An arginine on a helix of the putative nodulation protein NolR stands where a nanobody's CDR2 loop comes to rest, offering both a long stem to pack against and a charged tip.

The NolR target sequence: MANPVRLKILSIISNEEIRVSELGERLEISQSALSQHLSILREGGLVVTRREAQSIFYSTGHPGVLKLLRSLKDIYAVPMSE

The starting nanobody: QVQLVESGGGLVQAGGSLRLSCAASGFTFSGKNVYWYRQAPGKEREWVAAINEELISSRYADSVKGRFTISRDNAKNTVYLQMNSLKPEDTAVYYCNVKDWTESNLVYDYWGQGTQVTVSA

The predicted pose of the binder on its target:
Amino acid sequence: MANPVRLKILSIISNEEIRVSELGERLEISQSALSQHLSILREGGLVVTRREAQSIFYSTGHPGVLKLLRSLKDIYAVPMSE
Amino acid sequence: QVQLVESGGGLVQAGGSLRLSCAASGFTFSGKNVYWYRQAPGKEREWVAAINEELISSRYADSVKGRFTISRDNAKNTVYLQMNSLKPEDTAVYYCNVKDWTESNLVYDYWGQGTQVTVSA
Repeated sequence: MANPVRLKILSIISNEEIRVSELGERLEISQSALSQHLSILREGGLVVTRREAQSIFYSTGHPGVLKLLRSLKDIYAVPMSE
Repeated sequence: QVQLVESGGGLVQAGGSLRLSCAASGFTFSGKNVYWYRQAPGKEREWVAAINEELISSRYADSVKGRFTISRDNAKNTVYLQMNSLKPEDTAVYYCNVKDWTESNLVYDYWGQGTQVTVSA
């Protein structure tokens, strides 16, 4: 979870369901690098997949992931001048 | 027992509007991601829209952006899909979906039985 790429993956797929090929394009990483990241997330139980024909789609609604992403969003939204 | 029941489908002319509802029982939408999917005849089921209460966000498939709006009413335990500017290619059975995450790695996948939307040219 502490990997920046995996956090970005979770951020994207927490808001939408996306095909693996499109996810790789959006992240601008190789298919093999993406596959390794997705495997770690699947083994951790943080994501779900849906297979349709020859496409695999990813999404997440994991409560811990959503709370983590919300906390990160709140941290960066808080002004540091105080 | 969890049940999701879609309603509001029907026949409408191109350019028209429909509002779909998904009512839940045995389960609350509060704090959950809720999804709409659709399946056209001879095609595979595709994601249409999602609403995320925790992140306060809504997202849409490119094919429906600007025309469809997902919303929720937690007091009625209901999620809506407002569909405007309908096109014949929007013809499909529309499904409401929730993935209910247990404490660890179990996910229960709940689907409604669907509501038919038919858009005539």

That arginine is the target's Arg70, with each chain numbered sequentially rather than by an antibody scheme. Elsewhere, the nanobody's CDR3 covers the target's Val48, and its framework meets the target's Glu17 and Arg50. All structures and outcomes here are computed, by comparing modelled interfaces, and none is measured. Each mutant is built from and judged against the parent sequence, the best design so far.

## p.Asn52Thr in CDR2

For the p.Asn52Thr mutant, we'd expect binding on par with the parent sequence's. Threonine keeps asparagine's hydrogen bond to the backbone of NolR's Ser14, so either small polar side chain seems to serve. The mutation is not kept.

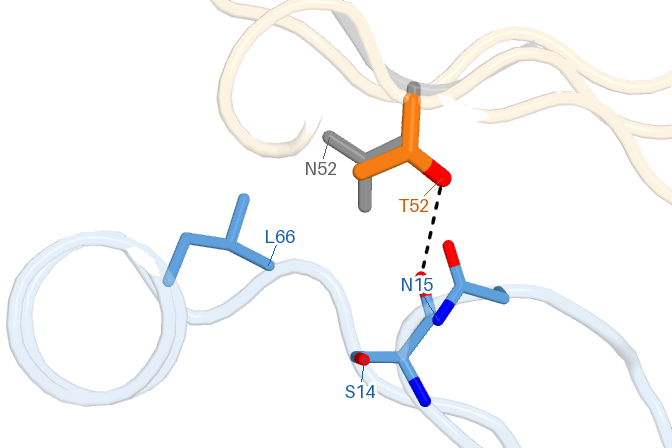
Close-up of p.Asn52Thr, with the old side chain gray, the new one orange and the target's Ser14, Asn15 and Leu66 blue. Each close-up shows one of several predicted models, with close polar atoms joined by dashes; the description keeps to bonds found in a majority of the models.

## p.Lys99Val in CDR3

Predicted affinity following p.Lys99Val turns out lower. The binder's Lys99 lies against Val48 on a target strand, whereas the mutant cannot be placed reliably on NolR. Valine may be too short to replace lysine's hydrocarbon stem, and lysine stays.

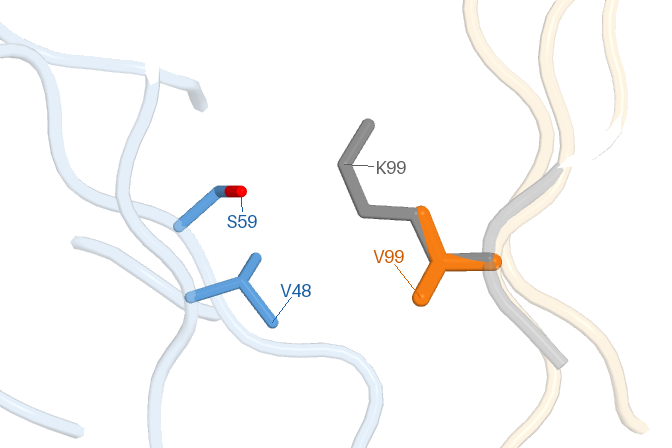
The p.Lys99Val mutant laid onto the parent's pose, beside the target's Val48 and Ser59.

## p.Asn33Tyr in CDR1

When p.Asn33Tyr is introduced into the parent sequence, modelled binding is weakened. Asparagine hydrogen-bonds to the backbone of the target's Ser14 and Thr60. With tyrosine the arrangement becomes uncertain, perhaps because the ring is too bulky, and the mutation is dropped.

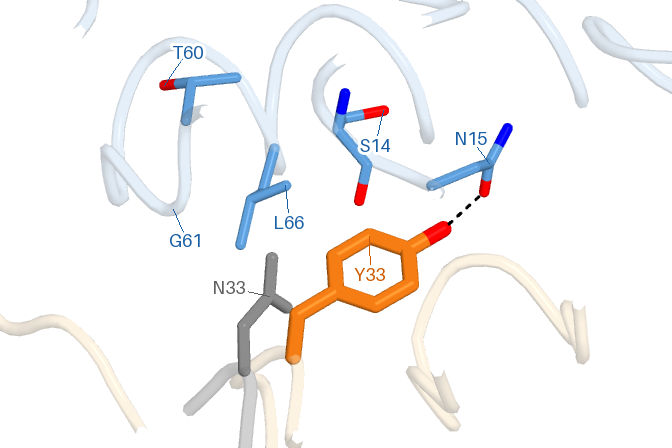
The p.Asn33Tyr site with the target's Ser14, Asn15, Thr60, Gly61 and Leu66.

## p.Asn33Asp in CDR1

We'd expect p.Asn33Asp to bind more weakly than the parent sequence, which stands. No dependable complex emerges. Aspartate matches asparagine's size, but its negative charge probably sits poorly near the backbone carbonyls of the target's Ser14 and Thr60.

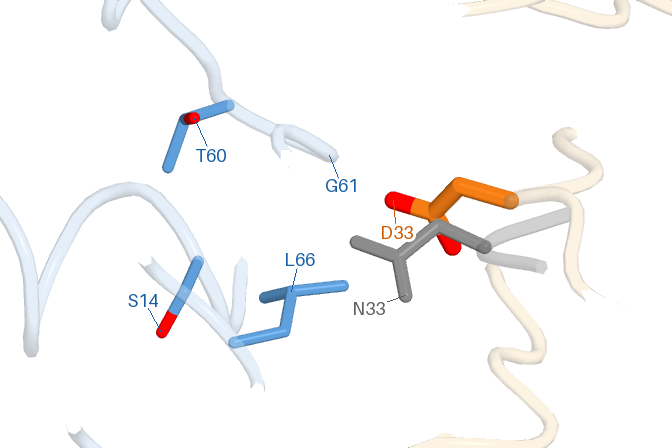
The p.Asn33Asp site with the target's Ser14, Thr60, Gly61 and Leu66.

## p.Tyr35Arg in CDR1

Computed affinity after p.Tyr35Arg is about unchanged. Tyrosine only grazes the target's Ser59 and Thr60. Arginine gains a hydrogen bond to that threonine's backbone while the binder's Asn33 loses its own, apparently an even trade. Tyrosine remains.

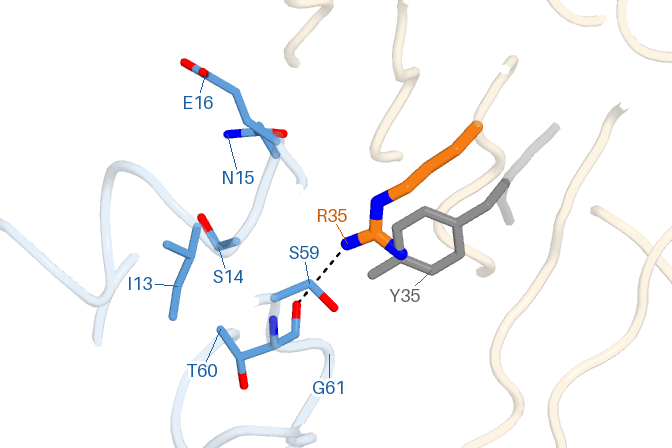
Close-up of p.Tyr35Arg among target residues including Ser14, Ser59 and Thr60.

## p.Arg59Leu in CDR2

Introducing p.Arg59Leu weakens predicted binding. Arginine rests against the target's Asn15 and forms a salt bridge with its Glu16, despite lying near NolR's like-charged Arg26. Leucine leaves the docking in doubt, possibly because it is too greasy for this polar patch, and is discarded.

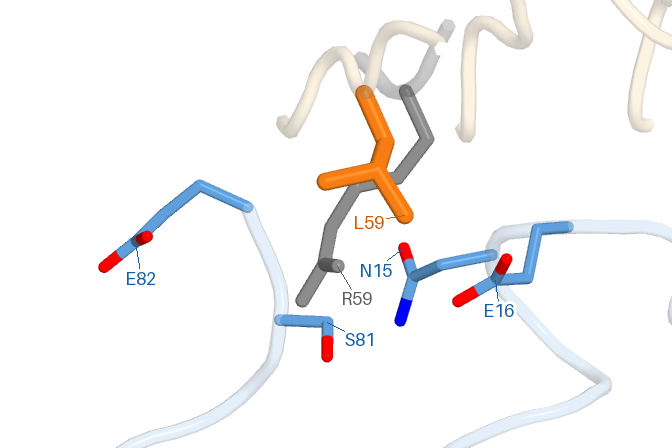
Close-up of p.Arg59Leu with the target's Asn15, Glu16, Ser81 and Glu82.

## p.Lys99Ile in CDR3

For p.Lys99Ile, we'd expect weaker binding than the parent sequence's. As with valine, lysine's contact with the target's Val48 gives way to an unreliable model. Both replacements branch near the backbone and lack charge, so reach, flexibility or charge could matter. Lysine is retained.

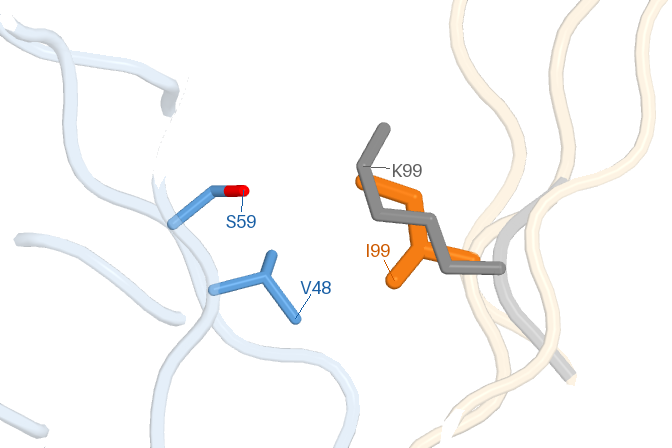
The p.Lys99Ile mutant laid onto the parent's pose, beside the target's Val48 and Ser59.

## p.Ile56Asp in CDR2

Predicted affinity following p.Ile56Asp turns out higher. Isoleucine leans on the target's Arg70, while aspartate holds no lasting contact with NolR. The contacts don't explain the gain, though longer-range attraction to the arginine is plausible. This mutant becomes the parent sequence.

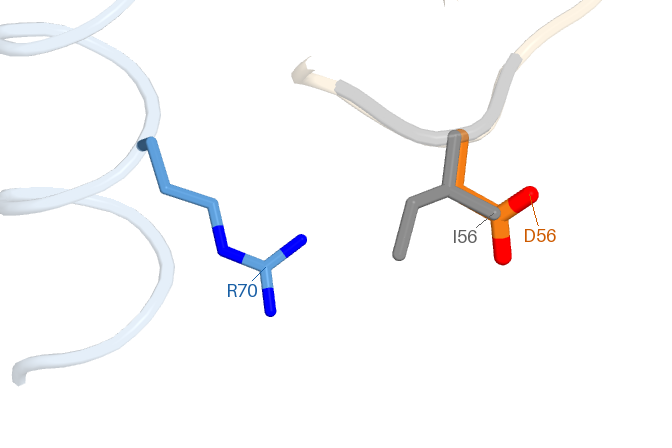
Close-up of p.Ile56Asp with the target's Arg70.

## p.Asn105Gln in CDR3

When p.Asn105Gln enters the parent sequence, modelled binding is weakened. In the current parent, asparagine hydrogen-bonds to His62 on a target loop, but glutamine merely brushes NolR's Gly45. The extra carbon likely moves the amide out of position, and asparagine stays.

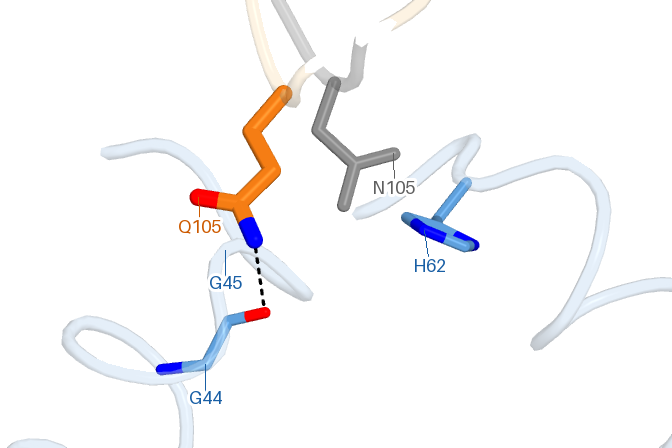
The p.Asn105Gln site with the target's Gly44, Gly45 and His62.

## p.Leu55Gln in CDR2

We'd expect p.Leu55Gln to bind far more weakly than the parent sequence. Leucine nestles against the target helix at Leu69 and Arg70, with its backbone hydrogen-bonded to NolR's Lys73. Glutamine yields no trustworthy complex, suggesting this spot needs a nonpolar partner. The mutation is dropped.

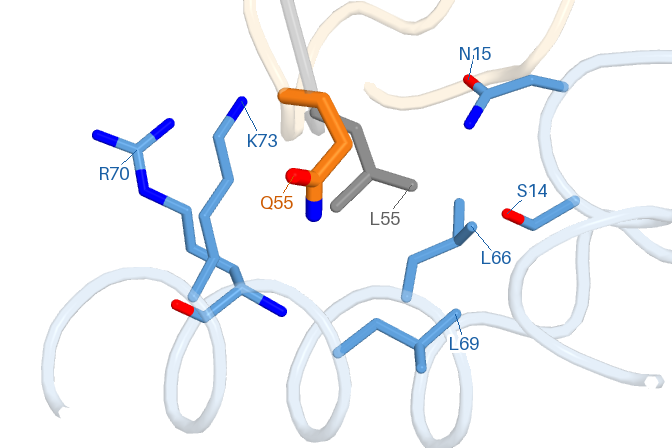
Close-up of p.Leu55Gln among target residues including Leu69, Arg70 and Lys73.

## p.Asn33Val in CDR1

Computed affinity after p.Asn33Val comes out higher. Valine gives up asparagine's hydrogen bonds and sits lightly against the target's Ser14, Thr60, Gly61 and Leu66, while the binder's Asp56 gains a salt bridge to NolR's Arg70. Given the tyrosine and aspartate results, being compact and uncharged seems to matter more here than hydrogen bonding. Valine joins the parent sequence.

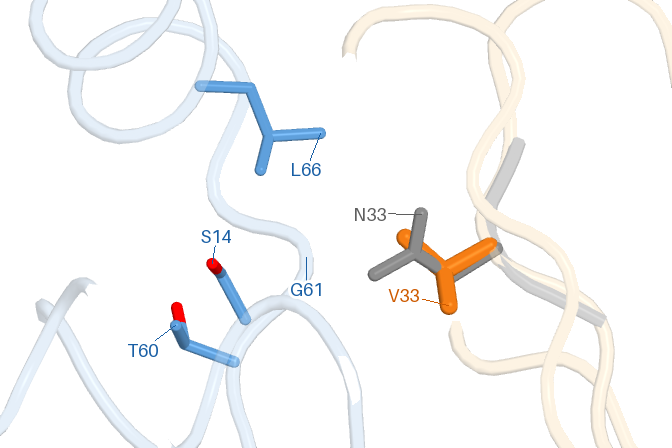
The p.Asn33Val site with the target's Ser14, Thr60, Gly61 and Leu66.

## p.Arg59Tyr in CDR2

Introducing p.Arg59Tyr leaves predicted binding essentially unchanged. By now arginine lacks its salt bridge and simply lies against the target's Asn15, as tyrosine also does. The bridge from the binder's Asp56 to NolR's Arg70 disappears, which suggests it is not decisive. The parent sequence stands.

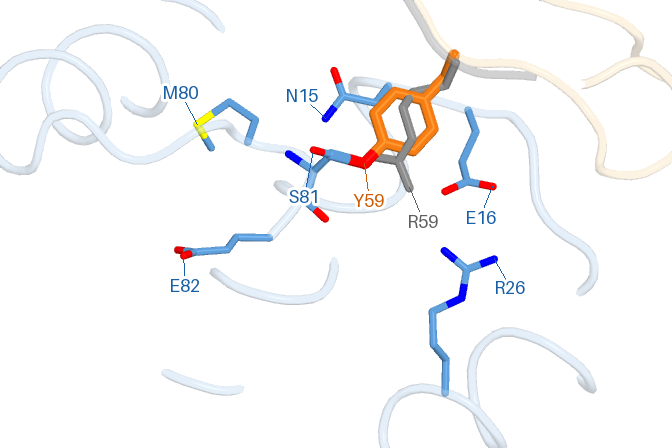
Close-up of p.Arg59Tyr among target residues including Asn15, Glu16 and Arg26.

## p.Asp109Val in CDR3

For p.Asp109Val, we'd expect far stronger binding than the parent sequence's. Aspartate has no stable partner on NolR, and valine only skims the target's Val48. Elsewhere, however, the binder's Tyr35 and Asn105 gain hydrogen bonds to the target backbone at Thr60 and Gly44, respectively, and its Trp111 settles against NolR's Arg50. Removing a charge beside a hydrophobic patch may let the whole face seat more closely. The mutation is carried forward.

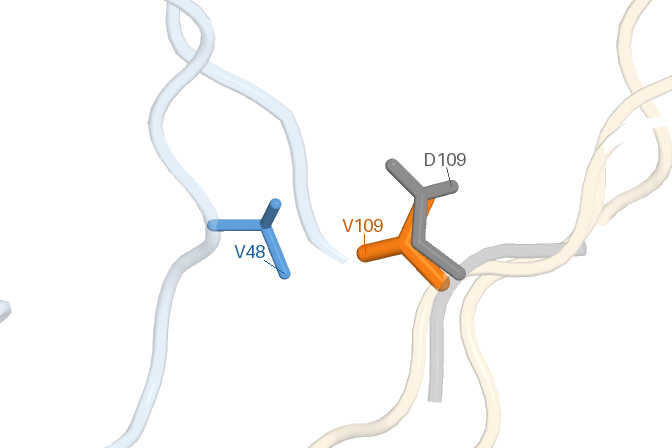
Close-up of p.Asp109Val with the target's Val48.

## p.Leu55Tyr in CDR2

Predicted affinity following p.Leu55Tyr turns out far lower. Tyrosine still meets the target's Leu69 and Arg70 and also reaches its Asn15, but the backbone hydrogen bond to NolR's Lys73 is gone. New contacts from the binder's Val33 and Asn52 don't compensate. The larger ring may displace the loop, and leucine stays.

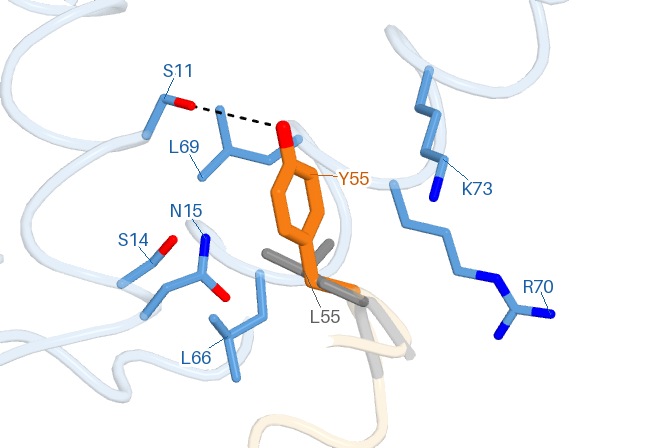
Close-up of p.Leu55Tyr among target residues including Asn15, Leu69, Arg70 and Lys73.

## p.Gly31Lys in CDR1

When p.Gly31Lys is introduced, modelled binding is left much the same. Glycine and lysine alike make only glancing contact with the target's Leu66, so the added side chain probably faces solvent. The mutation is not kept.

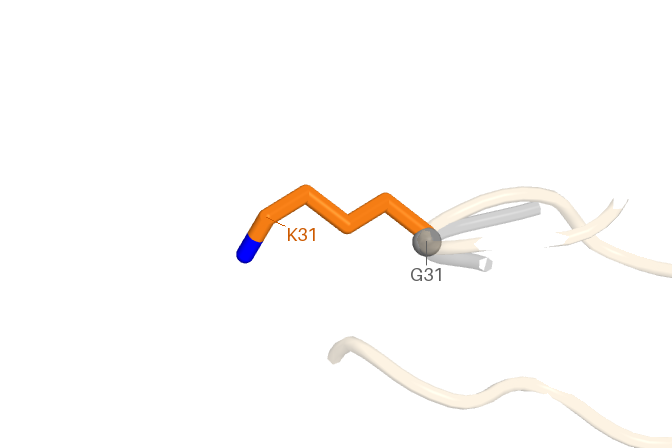
Close-up of p.Gly31Lys, with no target residue near enough to be drawn.

## p.Arg59Pro in CDR2

We'd expect p.Arg59Pro to bind more weakly than the parent sequence. Proline preserves the contact with the target's Asn15, which also gains a hydrogen bond from the binder's Asn52. However, the binder's Tyr35 and Tyr37 lose their packing against NolR's Ser59 and Arg50, respectively. Proline's rigid ring may distort the nanobody's backbone, and arginine remains.

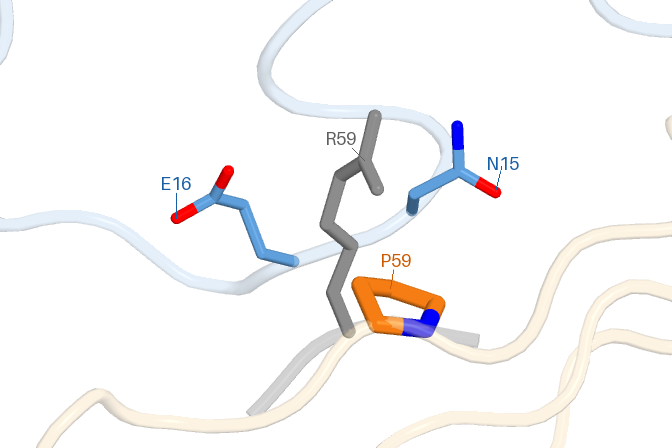
The p.Arg59Pro site with the target's Asn15 and Glu16.

## What NolR wants from a binder

The best design overall is p.Asn33Val/p.Ile56Asp/p.Asp109Val, which has a confidently modelled interface and is predicted to bind far better than the starting nanobody.

Its sequence: QVQLVESGGGLVQAGGSLRLSCAASGFTFSGKVVYWYRQAPGKEREWVAAINEELDSSRYADSVKGRFTISRDNAKNTVYLQMNSLKPEDTAVYYCNVKDWTESNLVYVYWGQGTQVTVSA

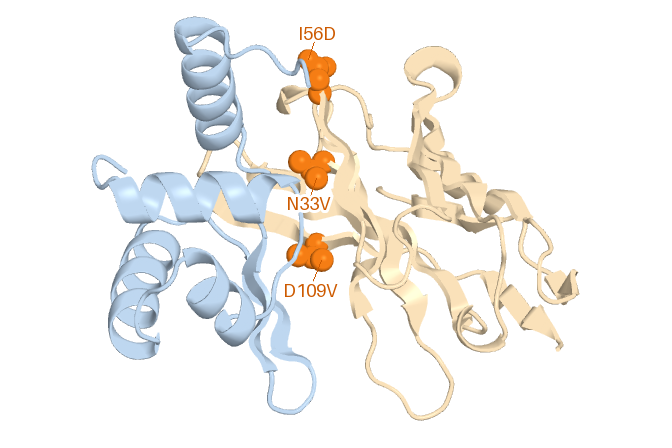
The final complex, with NolR pale blue, the nanobody pale orange and the side chains that differ from the start as orange spheres.

Along the target's Arg70 helix, the predictions favor leucine at binder position 55, where both a polar amide and a larger ring are very costly. Next door at 56, they prefer aspartate to isoleucine, even without a salt bridge.

Around the target's Val48, they favor the binder's long Lys99 and a nonpolar valine at 109. The binder's Asn105 appears to have the reach needed for NolR's His62 and Gly44, while binder position 33 does best with something compact and uncharged. The nanobody's Trp101 and Val107, and its framework residues Tyr37, Glu44, Arg45, Trp47 and Trp111, also carry the modelled interface, though no mutant tests them.

The predictions leave room in the binder for lysine at 31, arginine at 35, threonine at 52 and tyrosine at 59. They argue against bulk or negative charge at 33, valine or isoleucine at 99, a longer amide at 105, aspartate at 109, and leucine or proline at 59.